# Side-chain replacements in a nanobody against a Paracoccaceae antibiotic biosynthesis monooxygenase

The target was an antibiotic biosynthesis monooxygenase from Paracoccaceae, or possibly one domain of it.

Target sequence: MADILHVIARIKAAPETLEELVASMRIMVAEVRQEPGCLRYDLTQSEDDPTVLVFVEEWASRADWDVHMAGDALARHSARTRPEMVREIEVHALGQIA

Starting nanobody, numbered sequentially along the chain: QVQLQESGGGLVQPGGSLRLSCAASGFTLNRYTMSWVRQAPGEGREWVSRIIPYILYPYYADSVKGRFTIARDNVKNTLYLLMDSLKSDDTAVYYCARQKIFREGSDEADYWGQGTQVTVSS

Predicted structure:
């Protein structure tokens, strides 16, 4: 059994379209939580800067995460949004070390 | 070890087409922001196209929009740039670049390929 894959995805949203982006993200969260191997998929928001959104994820395997990254939920989210809604993305795939 | 190797450049007449390839090794391509960047002689770098993991729709510079298409093949771990309707202004060395962090307006990359020359002349 492979170790759980932890993922952090930090997204800096354009403030003008924040509500629209979050609405689409909420739909995507519900869909992704049903995907094979998804152990955790939480959308969080910075208390200091509401335009900073962070997905906190856990996947049973790297293969499950790879399938998710090519999956329909993410594609549907992308179709509901526009590139100018997102100003920064930072993604880390992480292994637990403590 | 991370490596990026471009190919597919060459000499082409105006109006022609080329397909550039960037073979990636040492990492899984679909987990990173991947870019095509070009540099003409005496010019700065221009980020012509970008593919971002969580957004899935590509970015194109205005100078190439409608003519260039970025794509990735996750099985071959290879990034492509399909260039149509080439113009003399497209003459440049084209680089494949990997970015850990996507930031609008940033040209930060942690790994670069060696570049492939594209020359558009009659």
């Amino acid at each position: 059994m492979a170790d759980i894959l932890h993922v952090i995805a930090r997204i800096k949203a354009a403030p003008e379209t924040l509500e629209e982006l979050v609405a689409s993200m909420r739909i995507m969260v519900a869909e992704v939580r049903q995907e094979p191997g998804c152990l955790r998929y939480d959308l969080t928001q910075s208390e200091d800067d509401p335009t900073v959104l962070v997905f906190v994820e856990e996947w049973a395997s790297r293969a499950d995460w790879d399938v998710h990254m090519a999956g329909d939920a993410l594609a549907r989210h992308s179709a509901r949004t526009r590139p100018e809604m997102v100003r920064e993305i930072e993604v880390h795939a992480l292994g637990q070390i403590a | 070890q991370v490596q990026l190797q471009e190919s597919g450049g060459g000499l082409v007449q105006p109006g022609g087409s080329l397909r550039l390839s960037c073979a990636a090794s040492g990492f899984t391509l679909n987990r990173y922001t991947m870019s095509w960047v070009r540099q003409a002689p005496g010019e700065g770098r221009e980020w012509v196209s970008r593919i971002i993991p969580y957004i899935l729709y590509p970015y194109y510079a205005d100078s190439v929009k409608g003519r260039f298409t970025i794509a990735r093949d996750n099985v071959k771990n290879t990034l492509y740039l399909l260039m149509d309707s080439l113009k003399s202004d497209d003459t440049a060395v084209y680089y494949c670049a990997r970015q850990k962090i996507f930031r609008e307006g940033s040209d930060e990359a942690d790994y670069w390929g060696q570049g492939t020359q594209v020359t558009v002349s009659s």

All structures and effects on binding were computational predictions rather than measurements.

## Step 1. Arg103→Asn

In the starting design, the first template, CDR3 residue Arg103 lay against target Glu88 and formed a salt bridge with it. Replacement with Asn was predicted to impair binding. The variant could not be placed reliably, so loss of the charge pair was only a plausible cause.

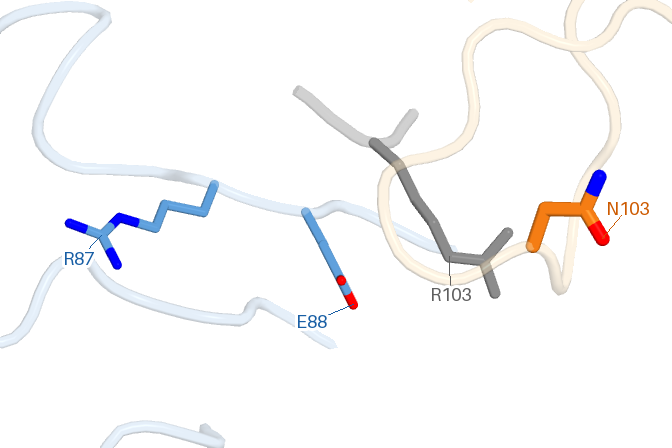
Arg103→Asn overlaid on the earlier pose, with the old side chain gray, the new one orange, and target Arg87 and Glu88 blue. The close-ups each come from a single predicted structure, whose polar contacts are dashed; only those that persist from model to model count as bonds in the text.

## Step 2. Arg31→Thr

Arg31 in CDR1 touched target Trp65 and paired with Asp66, but sat near the target's positively charged Arg62. With Thr, the modelled interaction became much stronger, and this variant became the template.

Thr31 rested against target Trp65 and Val91, while binder Asn30 gained contact with Trp65 and a hydrogen bond to Asp66. The short, neutral side chain probably relieved charge repulsion and let the loop settle.

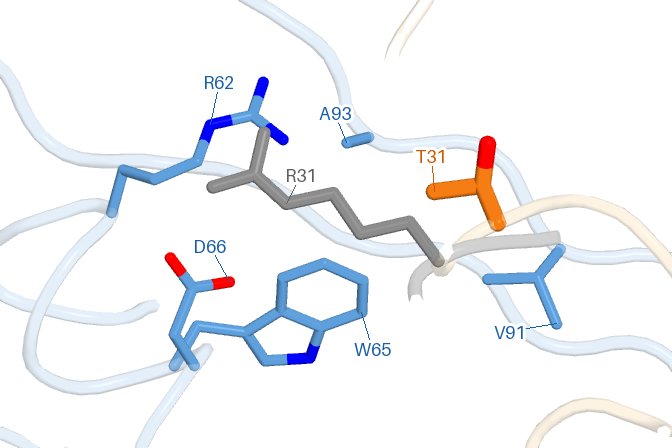
Arg31→Thr with target Arg62, Trp65, Asp66 and Val91.

## Step 3. Ile101→Val

Ile101 in CDR3, which contacted target Glu90, was shortened to Val. Predicted binding was essentially unchanged, and the template was kept. Val made the same contact, suggesting that the extra carbon of Ile contributed little.

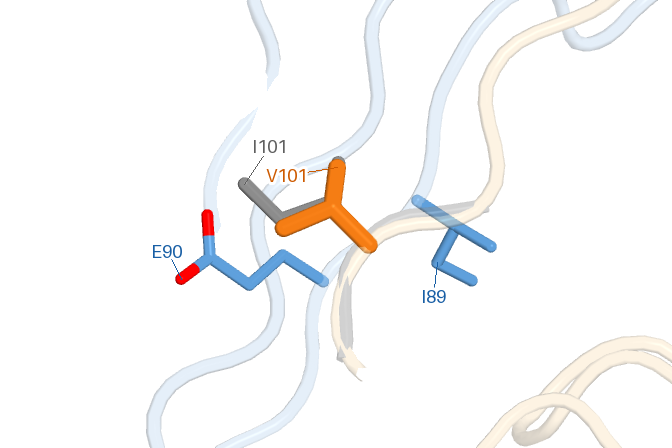
Ile101→Val beside target Ile89 and Glu90.

## Step 4. Arg103→Asn

Binder Arg103, still paired with target Glu88, was replaced with Asn in the Thr31 template. Predicted binding was again weaker, so Arg stayed. Asn103 touched Glu88 but could not form a salt bridge, which implied that contact alone did not substitute for complementary charge.

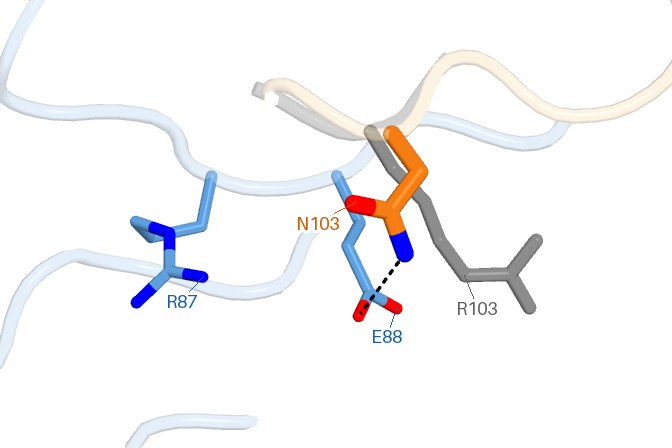
Arg103→Asn beside target Arg87 and Glu88.

## Step 5. Asn30→Asp

Asn30 in CDR1 lay on target Trp65 and hydrogen-bonded to Asp66. Asp left the modelled interaction about the same and was not adopted. It kept the Trp65 contact and formed a salt bridge with target Arg62, but brought a negative charge near Asp66. Attraction and repulsion may have cancelled.

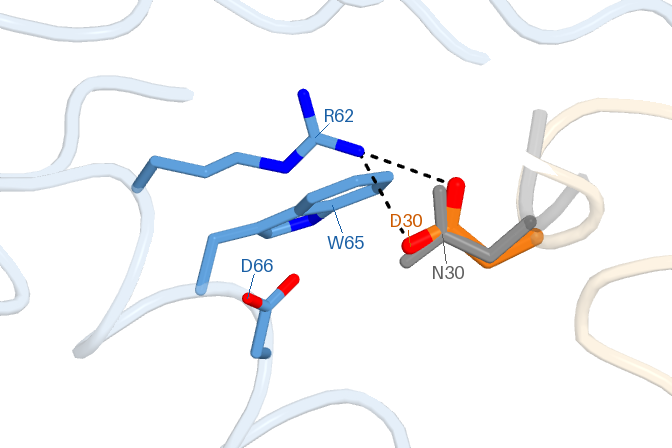
Asn30→Asp among target Arg62, Trp65 and Asp66.

## Step 6. Lys100→Asn

Lys100 in CDR3 donated a hydrogen bond to the backbone of target Val91 and touched His92. The modelled interaction weakened with Asn, and Lys was retained.

Asn100 made no consistent target contact, probably because it was too short. New contacts from binder Thr28 to target Arg62 and from binder Tyr54 to target Ile89 evidently did not compensate.

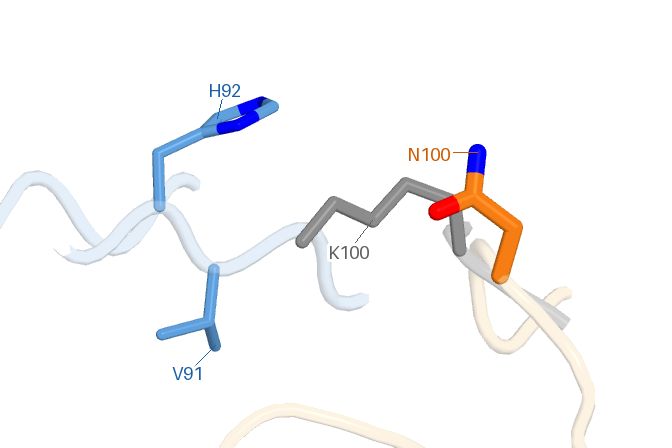
Lys100→Asn with target Val91 and His92.

## Step 7. Asn30→Lys

Binder Asn30, the neighbor of target Trp65 and Asp66, was next changed to Lys. This replacement was predicted to impair binding and was discarded.

Lys30 kept the Trp65 contact and paired with Asp66, but approached target Arg62, reversing the charge pattern of Asp30. As with Arg31, a long cationic side chain near Arg62 seemed to cost more than the salt bridge returned.

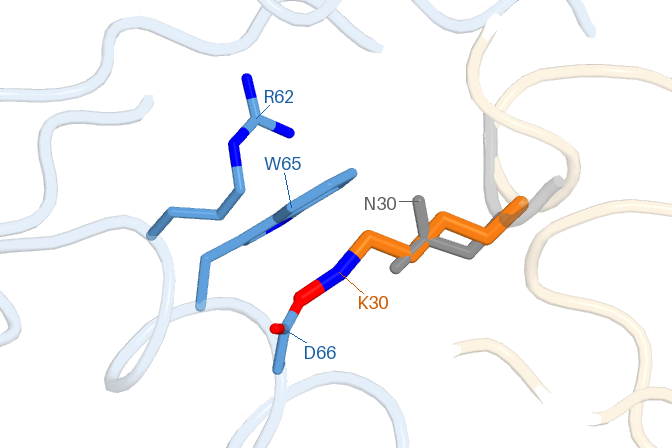
Asn30→Lys among target Arg62, Trp65 and Asp66.

## Step 8. Ile55→Trp

Ile55 in CDR2 made hydrophobic contacts with target Val86 and Ile89. Trp produced no appreciable change in predicted binding, so the template kept Ile.

The indole touched target Leu21, Arg82, Pro83 and Val86, but not Ile89. Binder Tyr54, Tyr57 and Tyr59 gained interactions with target Ile89, Ala79 and the Pro83 backbone, respectively. The added contacts brought no evident benefit, perhaps because accommodating the bulky ring had a cost.

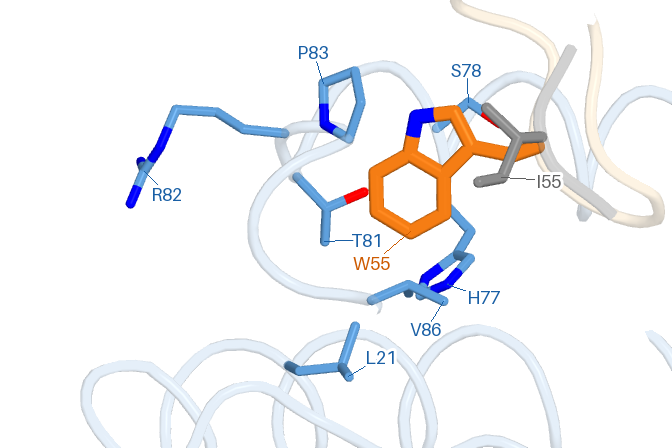
Ile55→Trp with target Leu21, Arg82, Pro83 and Val86.

## Step 9. Tyr57→His

Tyr57 in CDR2 leaned on target Ser78. With His, the modelled interaction was comparable, and the template stood. His57 touched target Ser78 and Pro83 and hydrogen-bonded to the Ser78 backbone, while binder Tyr59 contacted Pro83 and bonded to its backbone. These gains may simply have offset the loss of the larger ring.

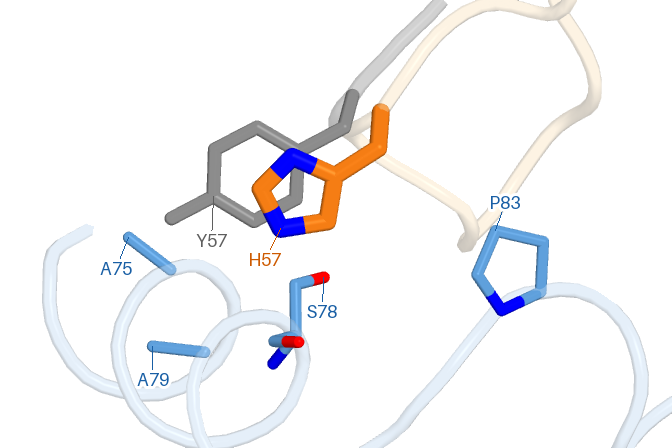
Tyr57→His near target Ser78 and Pro83.

## Step 10. Phe102→Ile

Phe102 in CDR3 lay against target Arg87 and Glu88 and shared a backbone-to-backbone hydrogen bond with Ile89. Predicted binding was far weaker with Ile, which was rejected.

No reliable binding geometry emerged, leaving the cause uncertain. A β-branched side chain may have failed to reproduce the flat ring's packing or disturbed the backbone pairing.

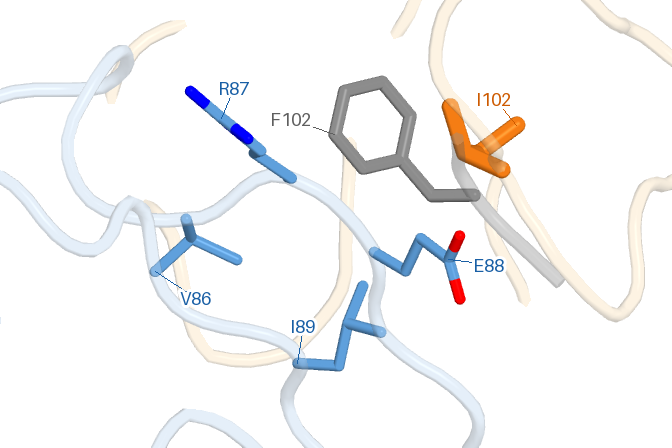
Phe102→Ile with target Arg87, Glu88 and Ile89.

## Step 11. Glu104→Asp

Glu104 in CDR3 engaged target Arg87 through packing, a salt bridge and a hydrogen bond between backbones. Shortening it to Asp made little difference to predicted binding, and Glu remained.

Asp104 kept the packing and backbone bond, but the salt bridge disappeared, as did the contact of binder Phe102 with Arg87. This charge pair thus appeared dispensable, unlike that of binder Arg103.

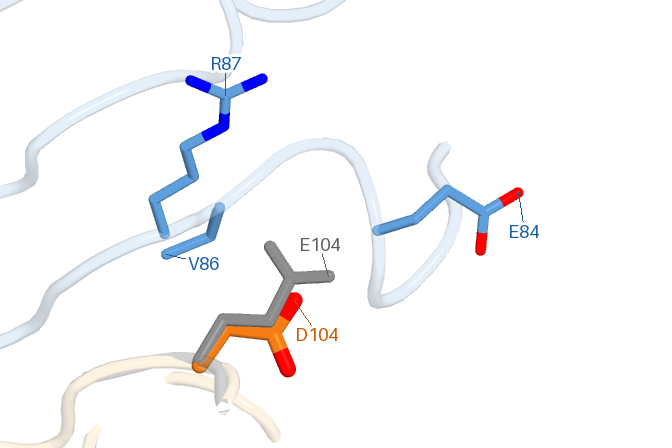
Glu104→Asp near target Glu84, Val86 and Arg87.

## Step 12. Thr31→Met

Binder Thr31, seated against target Trp65 and Val91, was replaced with Met. The modelled interaction became weaker, and Thr was kept.

Met31 touched Trp65 but traded Val91 for target Ala93, while binder Tyr54 gained contact with target Ile89. Because Met is uncharged, the result suggested that compact shape also mattered here.

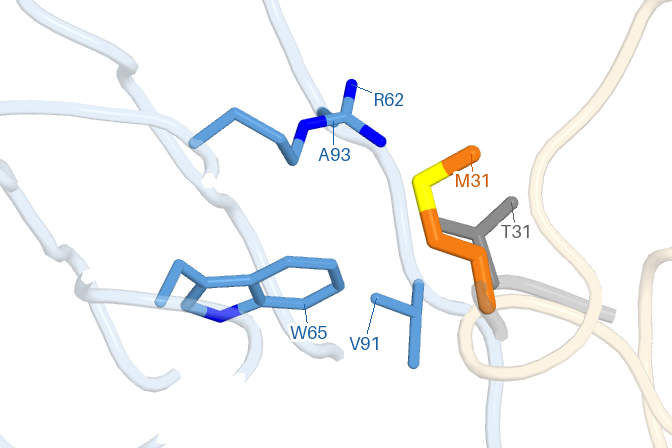
Thr31→Met with target Trp65, Val91 and Ala93.

## Step 13. Tyr57→Met

Binder Tyr57, in contact with target Ser78, was changed to Met. Predicted binding held about level, and the replacement was not carried forward. Met57 touched target Pro83 instead. Together with the His variant, this pointed to a tolerant position with no need for an aromatic ring.

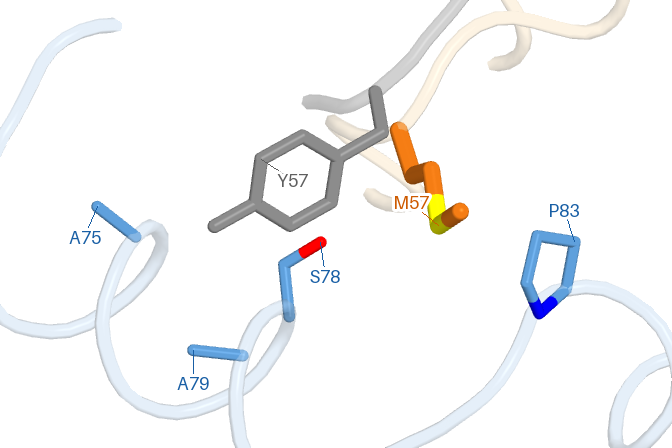
Tyr57→Met near target Ser78 and Pro83.

## Step 14. Ile55→Phe

Binder Ile55, resting on target Val86 and Ile89, was replaced with Phe. This was predicted to improve binding, and the variant became the template.

The new residue contacted target Ile11, Met25, Met28, Leu74, His77 and Ile89, and its backbone hydrogen-bonded to Ser78. Binder Tyr54 gained a hydrogen bond to target Tyr41 and contacts with Ile89 and the target's own Phe55, while binder Leu56 lost target Ala75. The phenyl ring apparently fitted a largely hydrophobic pocket that Ile underfilled and the larger Trp did not occupy in the same way.

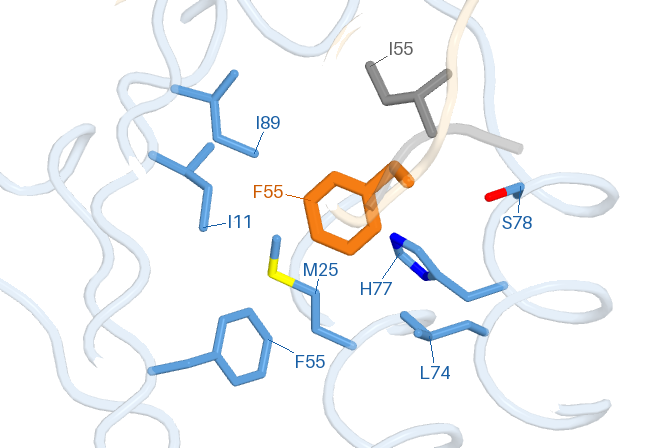
Binder Ile55→Phe among target Ile11, Met25, Phe55, Leu74, His77 and Ile89.

## Step 15. Pro53→Thr

Pro53 in CDR2 touched target Ile89 and Val91. Predicted binding was stronger with Thr, which joined the template.

Thr53 itself only grazed target Met69. Binder framework residues Arg72 and Asn74 gained hydrogen bonds to the backbones of target Met69 and Asp66, respectively. Binder Asn30 exchanged its Asp66 bond for contact with Met69, and binder Tyr54 lost its interactions with target Tyr41 and Leu74. The benefit was probably indirect, with removal of the rigid proline allowing the nanobody to reseat.

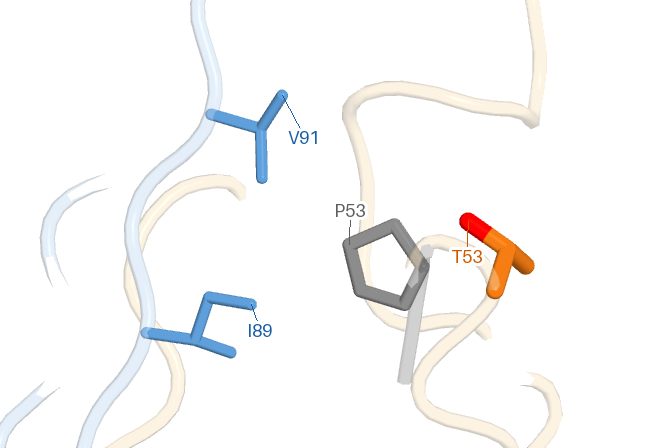
Pro53→Thr with target Ile89 and Val91.

## Step 16. Thr53→Phe

Binder Thr53, in marginal contact with target Met69, was enlarged to Phe. The modelled interaction weakened sharply, so Thr stayed.

Phe53 also only brushed Met69. Binder Asn30 regained its bond to target Asp66 but left Met69, binder Asn74 lost its bond to the Asp66 backbone, and binder Lys100 lost contact with target Glu90. The bulky ring seemed to disturb the new seating while adding little packing.

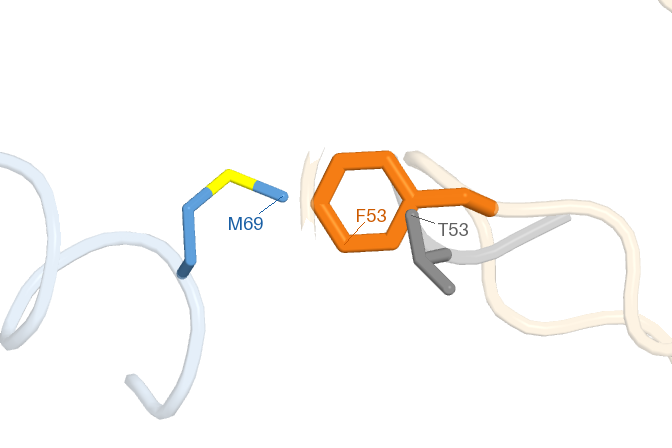
Thr53→Phe beside target Met69.

## Step 17. Thr31→Arg

Binder Thr31, now touching target Trp65, Val91 and Ala93, was returned to Arg. The reversal was predicted to impair binding severely and was not kept.

Arg31 touched Trp65 and Ala93 but lost Val91 and lay against the like-charged target Arg62. Binder Asn30 lost Trp65, and binder Ile52 and Tyr54 lost target Ile89, although Thr53 reached Ile89 and Tyr54 reached target Ile11. Repulsion and excess length were again the likely causes.

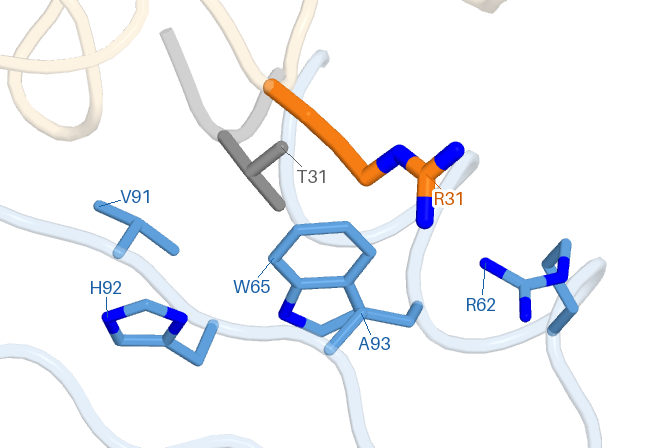
Thr31→Arg with target Arg62, Trp65, Val91 and Ala93.

## Final design and target preferences

The best design carried Arg31→Thr, Pro53→Thr and Ile55→Phe. Its interface was modelled with confidence, and its predicted binding was far stronger than that of the starting nanobody.

Final sequence: QVQLQESGGGLVQPGGSLRLSCAASGFTLNTYTMSWVRQAPGEGREWVSRIITYFLYPYYADSVKGRFTIARDNVKNTLYLLMDSLKSDDTAVYYCARQKIFREGSDEADYWGQGTQVTVSS

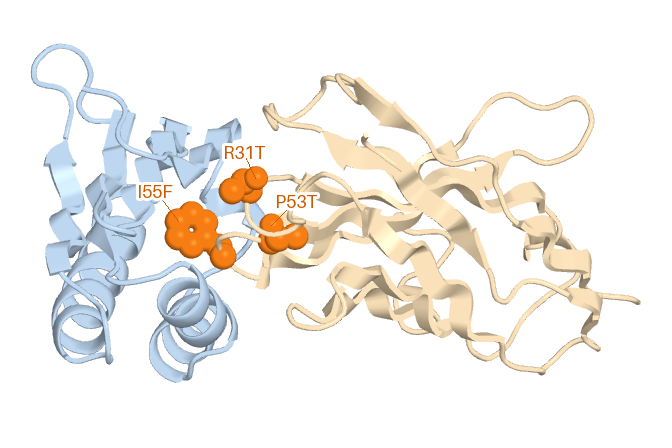
The final complex, with the target pale blue, the binder pale orange and side chains that differ from the start as orange spheres.

In CDR1, the predictions favored compact, neutral Thr31 against target Trp65 and Val91. In CDR2, they favored Phe55 in the pocket lined by target Ile11, Met25 and Ile89, and Thr over Pro or Phe at position 53. Binder Tyr54, never varied, packed extensively and hydrogen-bonded to target Glu57. In CDR3, which paired with the target backbone at Arg87 and Ile89, they favored long Lys100 reaching the target's Val91 backbone, aromatic Phe102, and cationic Arg103 opposite target Glu88.

Binder positions 57, 101 and 104 tolerated the replacements tried. The predictions argued against positive charge at positions 30 and 31 near target Arg62, large side chains at 31 and 53, Ile at 102, and short, neutral Asn at 100 and 103.